# Redesigning a nanobody against an OmpH family protein

A phenylalanine, touched by two loops of the starting nanobody, marks a helical site on the target, an OmpH family outer membrane protein from Bacteroidota.

Target sequence: MKKLLKVALVALCFLSVGNFAKAQSKIGYINFDGLIGQMPEAKTVKSQLDIYSKQFTDQLAAMQTELQNKGQEFQKTQASMTDAVRSAKQAELQDIQKRMQDYNTNAQQKFEEKSNELIKPLSDKAHTAVEAVAKEKGYTYVVNSAQTQFIVAPVTDDLMEAVKAKLGIK

Starting nanobody: QVKLEESGGGLVQAGGSLRLSCAASGSTFLIDNTGWFRQAPGKEREFVADIDRLFGTTYYADSVKGRFTIYRDNYKNTVYLQMNSLKPEDTAVYYCNAYISALDEDYWGQGTQVTVSS

Predicted structure:
């Protein structure tokens, strides 16, 4: 009676250990941004962002042309200026540069916000596909290789082709 | 304007590795693509690799596929070229390039020398 209980208890411990024995992590990787860029919807998102960003790129290009023109004129005429006029023209050039830097920062922020809005449906779909492939192939973690350069990464752990197949991308 | 500063060049033995960096400053929102070209003595400048701003799509010259990897850090406005399994024929001055479609202009860094000894 006591020997049978000991054997049953040891058998239960082995079954419990087996049920918990997935201790090793398996790490996959994928260029997630590259995956999104290959989705059919990415062409529409790019077109919408090109239209949205044109207001910013046109204005920055105009400001860059203004700065270039005024800078060239300053170089031609600075030797004939009084000190007061020269200082005022230098301040004008610095002000244009400052306004361009501020506008560039604002444009980057607004573009990022709009990009995140338009990409989110694609990103969610891609994320779901990566999760499904990771589960099917036993990967615990998947790293976005667009943001990380691996020193060593086995080619067999690149999930790109499997995830593209899951999404029906050729 | 856009300014590009390369770093990471040097002397390395064949089979070795180097990582080049290209830091962009100025009106960086205008940049559509950043990439790398190289020029060996007495030869024309040739394309090496490129990455686009929006989706990070990468393009490689056939001669470097599988050995070189281009990638970016958007937070630092920096593009990297990881060069592995280097060969003596990879010896060249490597130039960072930024293309701005709104101006139809290319901007270039000053170049960084990569020398691969046999």
């Amino acid at each position: 009676m006591k020997k049978l209980l000991k054997v049953a208890l040891v058998a239960l411990c082995f079954l419990s250990v087996g049920n918990f024995a997935k201790a090793q992590s398996k790490i996959g990787y994928i260029n997630f941004d590259g995956l999104i860029g290959q989705m059919p919807e990415a062409k529409t998102v790019k077109s919408q962002l090109d239209i949205y960003s044109k207001q910013f790129t046109d204005q920055l290009a105009a400001m860059q042309t203004e700065l270039q023109n005024k800078g060239q004129e300053f170089q031609k005429t600075q030797a004939s200026m009084t000190d007061a006029v020269r200082s005022a023209k230098q301040a004008e050039l610095q002000d244009i540069q400052k306004r361009m830097q501020d506008y560039n920062t604002n444009a980057q922020q607004k573009f990022e916000e709009k990009s995140n809005e338009l990409i989110k449906p694609l990103s969610d779909k891609a994320h779901t596909a990566v999760e499904a492939v990771a589960k099917e192939k036993g990967y615990t973690y998947v790293v976005n290789s667009a943001q990380t350069q691996f020193i060593v990464a086995p080619v067999t752990d690149d999930l790109m082709e499997a995830v593209k197949a899951k999404l029906g991308i050729k | 304007q856009v300014k590009l500063e390369e770093s990471g060049g040097g002397l390395v033995q064949a089979g070795g590795s180097l990582r080049l960096s290209c830091a962009a400053s100025g009106s960086t929102f205008l940049i559509d693509n950043t990439g790398w070209f190289r020029q060996a003595p007495g030869k024309e400048r040739e394309f090496v690799a490129d990455i686009d701003r929006l989706f990070g799509t990468t393009y490689y010259a056939d001669s470097v596929k599988g050995r070189f990897t281009i990638y970016r850090d958007n937070y630092k406005n920096t593009v990297y070229l990881q060069m592995n399994s280097l060969k003596p024929e990879d010896t060249a001055v490597y130039y960072c390039n930024a293309y701005i479609s709104a101006l139809d202009e290319d901007y270039w860094g000053q170049g960084t020398q990569v020398t691969v000894s046999s």

All structures and effects on binding here come from computation, not experiment. Residues are numbered sequentially along each chain, without an antibody numbering scheme. Each candidate is built on and compared with the parent, the best design so far.

## Candidate 1: L30K and F55I

Binder L30, in CDR1, rests against target T57 and L60, while F55, in CDR2, covers target I36, G37, A42 and I119. What happens when they become lysine and isoleucine?

Result: The candidate ranks worse and is dropped. It has no reliable pose, and either the added charge or the lost ring could be responsible.

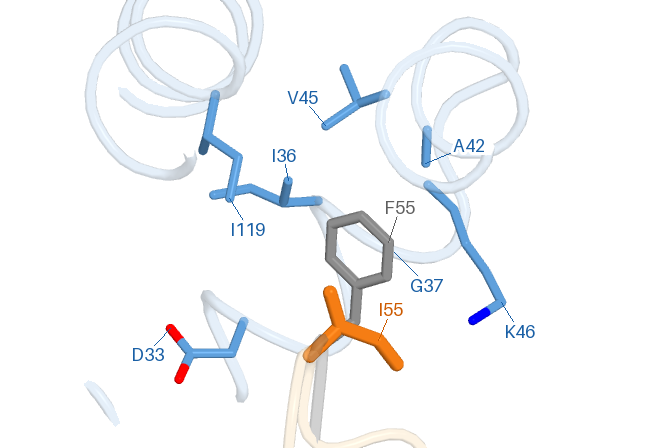
F55I is overlaid on the parent's pose near target I36, G37, A42 and I119, with the old side chain gray, the new one orange and target residues blue. Each close-up shows one of several predicted models, with close polar atoms joined by dashes; some don't hold up in repeat predictions, and the text doesn't count them.

## Candidate 2: S27T

In CDR1, S27 grazes target Q64, M100 and N104. Does threonine's extra methyl group matter?

Result: It is expected to hurt, so serine stays. The binder cannot be placed with confidence, and serine's light contacts do not explain why.

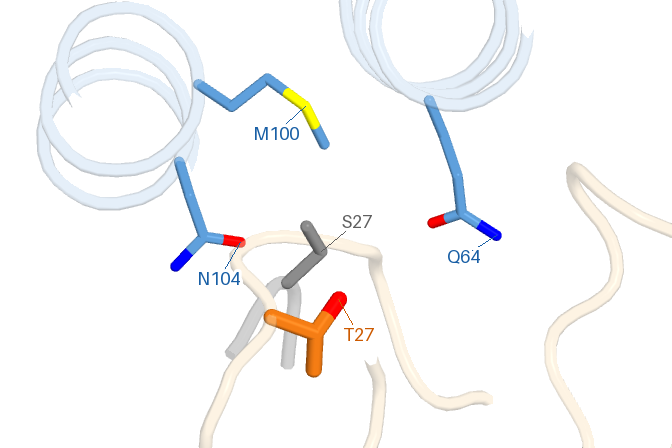
S27T is overlaid on the parent's pose beside target Q64, M100 and N104.

## Candidate 3: F29T

The CDR1 ring of F29 lies among target F56, T57, L60, A107, Q108 and F111, and its backbone hydrogen-bonds to target N104. How does threonine fare?

Result: The replacement is predicted to be damaging and is discarded. No dependable pose emerges; threonine is probably too small and polar to cover this surface.

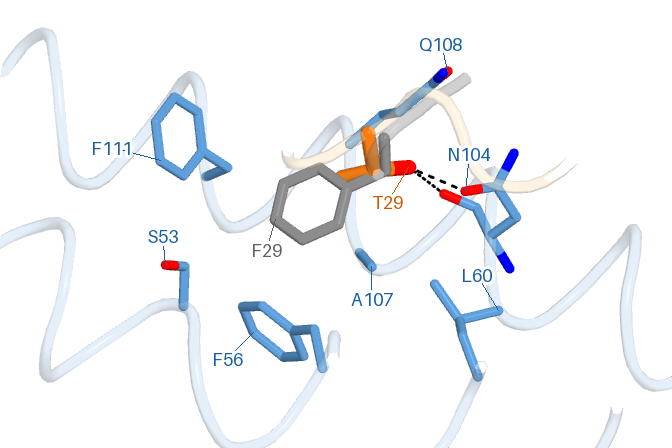
F29T is shown among target F56, L60, A107, Q108 and F111.

## Candidate 4: F29Y and G56I

Binder F29 occupies that same patch, whereas G56, in CDR2, makes no lasting contact. What do tyrosine and isoleucine bring?

Result: The pair is inferior by the score, and the parent stands. With the pose uncertain, a poorly accommodated hydroxyl and lost glycine flexibility are both possible causes.

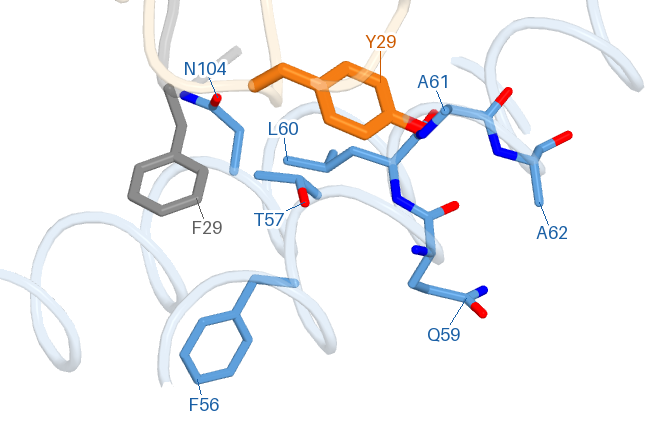
F29Y is overlaid on the parent's pose near target F56, T57, L60 and N104.

## Candidate 5: E105T

E105, in CDR3, has no persistent contact with the target. What follows from exchanging its negative charge for neutral threonine?

Result: The candidate ranks far better and becomes the parent. Binder T105 makes no lasting contact either. Target N104 now hydrogen-bonds to binder S27 and no longer to the T28 backbone, and binder F29 leaves target L60. These shifts do not explain so large a gain, which may reflect altered charge or loop shape.

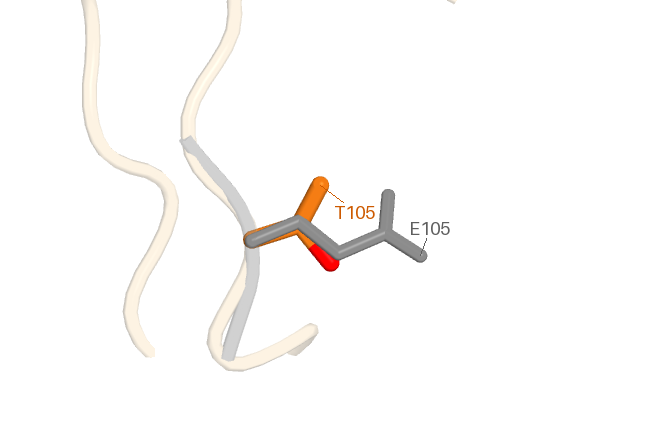
E105T is shown with the old binder overlaid on the new pose and no target residue close enough to draw.

## Candidate 6: D52T and F55R

In CDR2, D52 forms a salt bridge with target K46. Binder F55 contacts target I36, G37, A42, K46 and I119, with a backbone hydrogen bond to G34. How do threonine and arginine compare?

Result: They are expected to reduce affinity sharply and are rejected. No trustworthy pose results. Losing the salt bridge and bringing a charge to a largely nonpolar patch could each contribute.

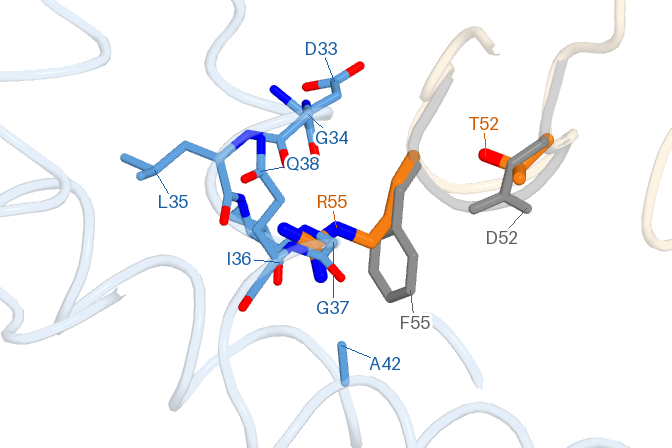
F55R and D52T are overlaid on the parent's pose near target G34, I36, G37 and A42.

## Candidate 7: D32N and A102S

D32, in CDR1, sits near target D50, and A102, in CDR3, brushes target D50, S53, K54 and T57. What changes with asparagine and serine?

Result: The pair is predicted to be advantageous and is carried forward. Binder N32 hydrogen-bonds to target D50, while S102 keeps alanine's light contacts. Relief of repulsion between two aspartates is the likeliest reason, though neither replacement is tested alone.

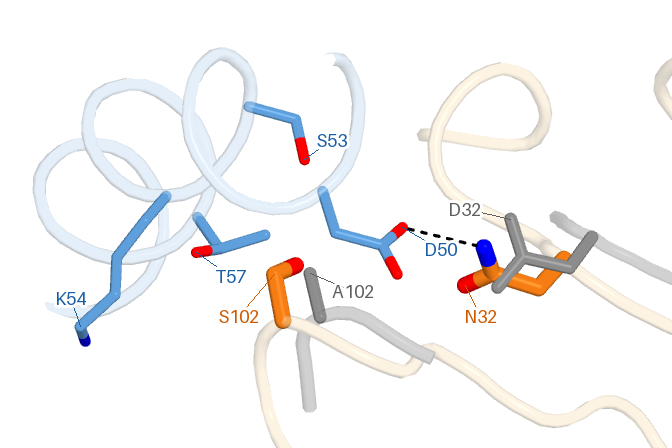
A102S and D32N are shown with target D50, S53, K54 and T57.

## Candidate 8: F29M and S101L

Binder F29 now lies against target A107, Q108 and F111, and S101, in CDR3, hydrogen-bonds to target D50. How do methionine and leucine perform?

Result: This design ranks far worse, has no reliable pose and is set aside. Methionine lacks a flat ring and leucine lacks a hydroxyl for the aspartate; either loss may matter.

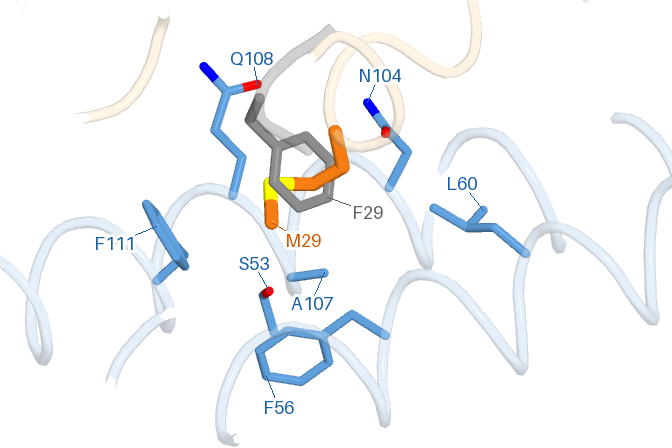
F29M is shown among target F56, A107, Q108 and F111.

## Candidate 9: F29T and L54W

Binder F29 meets target A107, Q108 and F111, while L54, in CDR2, meets target L49 and I119. What if the first shrinks to threonine and the second grows to tryptophan?

Result: The combination is predicted to be severely damaging, so the parent remains. The pose is unresolved. F29T is already unfavorable alone in an earlier parent, which leaves tryptophan's share unclear.

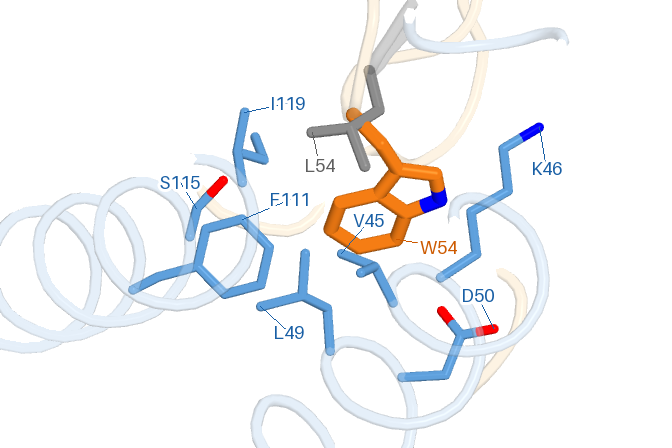
L54W is shown near target K46, L49, F111 and I119.

## Candidate 10: T57L and L103A

The binder's T57, in CDR2, has no stable contact, and L103, in CDR3, rests on the target's T57. What do leucine and alanine do in their places?

Result: They are expected to enhance affinity, and both are kept. Binder L57 reaches target G34, G37 and Q38, and A103 still touches target T57. Binder S102 gains packing against target S53 and a backbone hydrogen bond to target T57. Leucine's added surface, a closer fit of CDR3, or both may account for the gain.

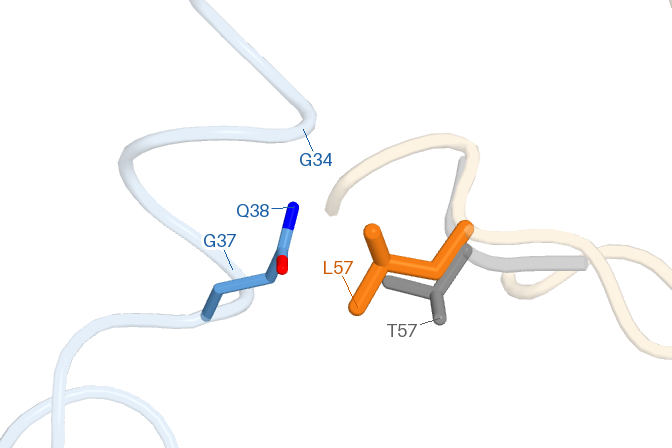
Binder T57L is shown beside target G34, G37 and Q38.

## Candidate 11: N32S and T105R

Binder N32 hydrogen-bonds to target D50, while binder T105 lacks a steady partner. What is the effect of serine and arginine?

Result: The pair is predicted to be tolerated, ranking about level with the parent, which stays. Binder S32 only grazes target D50, binder R105 finds no partner, and S102 loses its hold on target T57. A hydrogen bond from position 32 therefore seems dispensable, unless arginine compensates.

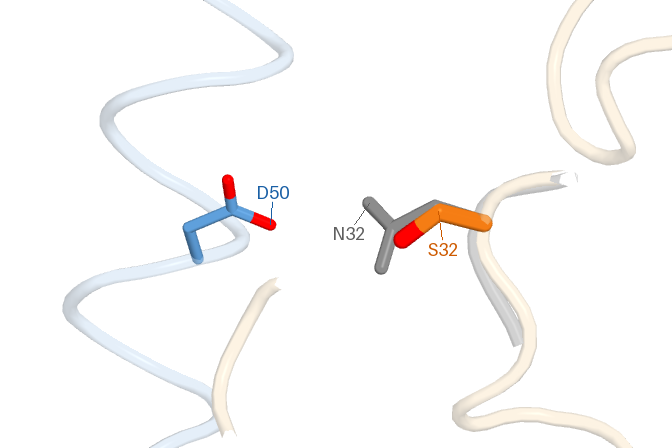
N32S is shown next to target D50.

## Candidate 12: S101K and A103S

In CDR3, S101 hydrogen-bonds to target D50 and A103 touches target T57. How does the site respond to lysine and serine?

Result: The ranking is essentially unchanged, and neither is adopted. Binder K101 lies against target D50 without a salt bridge, and S103 retains alanine's contact. Binder L30 gains target F56 while S102 loses target T57, so gains and losses may cancel.

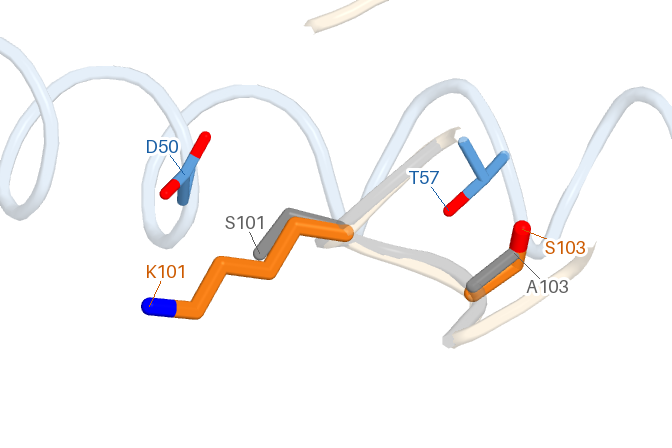
S101K and A103S are shown with target D50 and T57.

## Candidate 13: L30D and L54Y

Binder L30 contacts target T57, and binder L54 contacts target L49 and I119. What happens with aspartate and tyrosine?

Result: The candidate is far inferior by the score and is dropped. Binder D30 hardly reaches target T57, while Y54 meets target K46, L49 and F111 and hydrogen-bonds to D50. The pose shifts: binder T28 gains hydrogen bonds to target N104, but binder S27, N32 and D52 lose their polar links. The bulkier ring or the new charge may displace the loops.

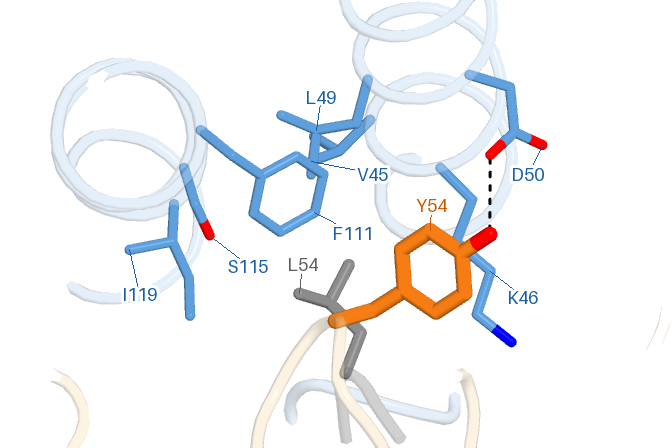
L54Y is shown among target K46, L49, D50 and F111.

## Candidate 14: L57I and S102I

Binder L57 covers target G34, G37 and Q38. Binder S102 touches target S53 and T57, with a backbone hydrogen bond to the latter. How does isoleucine fare at both positions?

Result: The pair is expected to hurt and is not kept. Binder I57 misses target Q38. Binder I102 contacts target D50, K54 and T57 without the hydrogen bond, and binder L30 and A103 lose target T57. Branching near the backbone may fit poorly at either position.

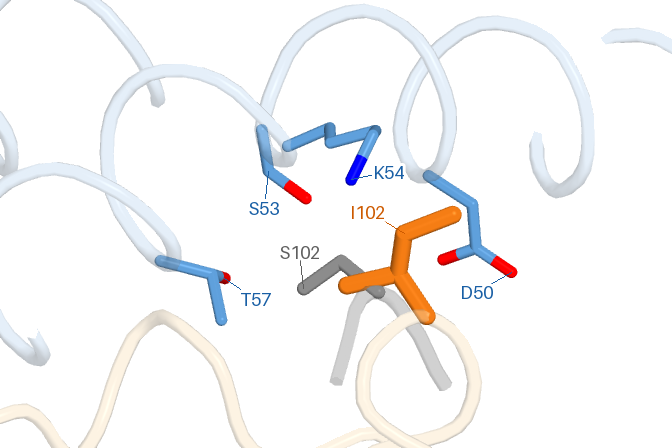
S102I is shown beside target D50, S53, K54 and T57.

## Candidate 15: N32D and L54V

Binder N32 hydrogen-bonds to target D50, and binder L54 spans target L49 and I119. What do aspartate and valine change?

Result: The design ranks far worse, so the parent is retained. Binder D32 gains a salt bridge to target K46 but again lies near D50. Binder V54 falls short of target I119, and S102 loses target S53 and T57. Renewed repulsion and reduced packing plausibly outweigh the new bridge.

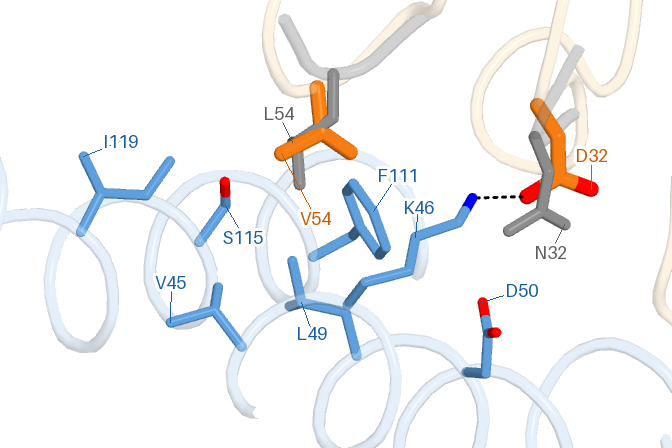
L54V and N32D are shown with target K46, L49, D50 and I119.

## The final design

Candidate 10 is the overall best. It carries D32N, T57L, A102S, L103A and E105T, ranks far better than the start and has a confidently predicted interface.

Final sequence: QVKLEESGGGLVQAGGSLRLSCAASGSTFLINNTGWFRQAPGKEREFVADIDRLFGLTYYADSVKGRFTIYRDNYKNTVYLQMNSLKPEDTAVYYCNAYISSADTDYWGQGTQVTVSS

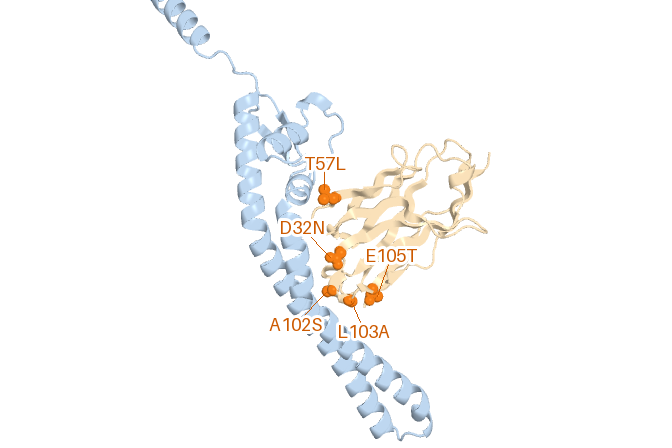
The whole final complex shows the target in pale blue, the binder in pale orange and side chains that differ from the start as orange spheres.

## What this target wants

The predictions favor two nonpolar anchors. One is binder F29 against target A107, Q108 and F111. The other is CDR2, with L54 on target L49 and I119, F55 on the patch around target I36 and A42, and L57 on target G34, G37 and Q38.

Polar links complete the modelled interface: binder S27 to target N104, D52 to target K46, and N32 and S101 to target D50. A neutral polar side chain appears to suit binder position 32, and small ones suit 102 and 103. At 105, threonine is strongly favored over glutamate despite making no steady contact.

The predictions argue against replacing binder F29, putting threonine at 27, or bringing an acid near target D50. They also disfavor charging binder position 30, resizing L54, and replacing D52 or F55, although only the F29, S27 and E105 lessons rest on single replacements.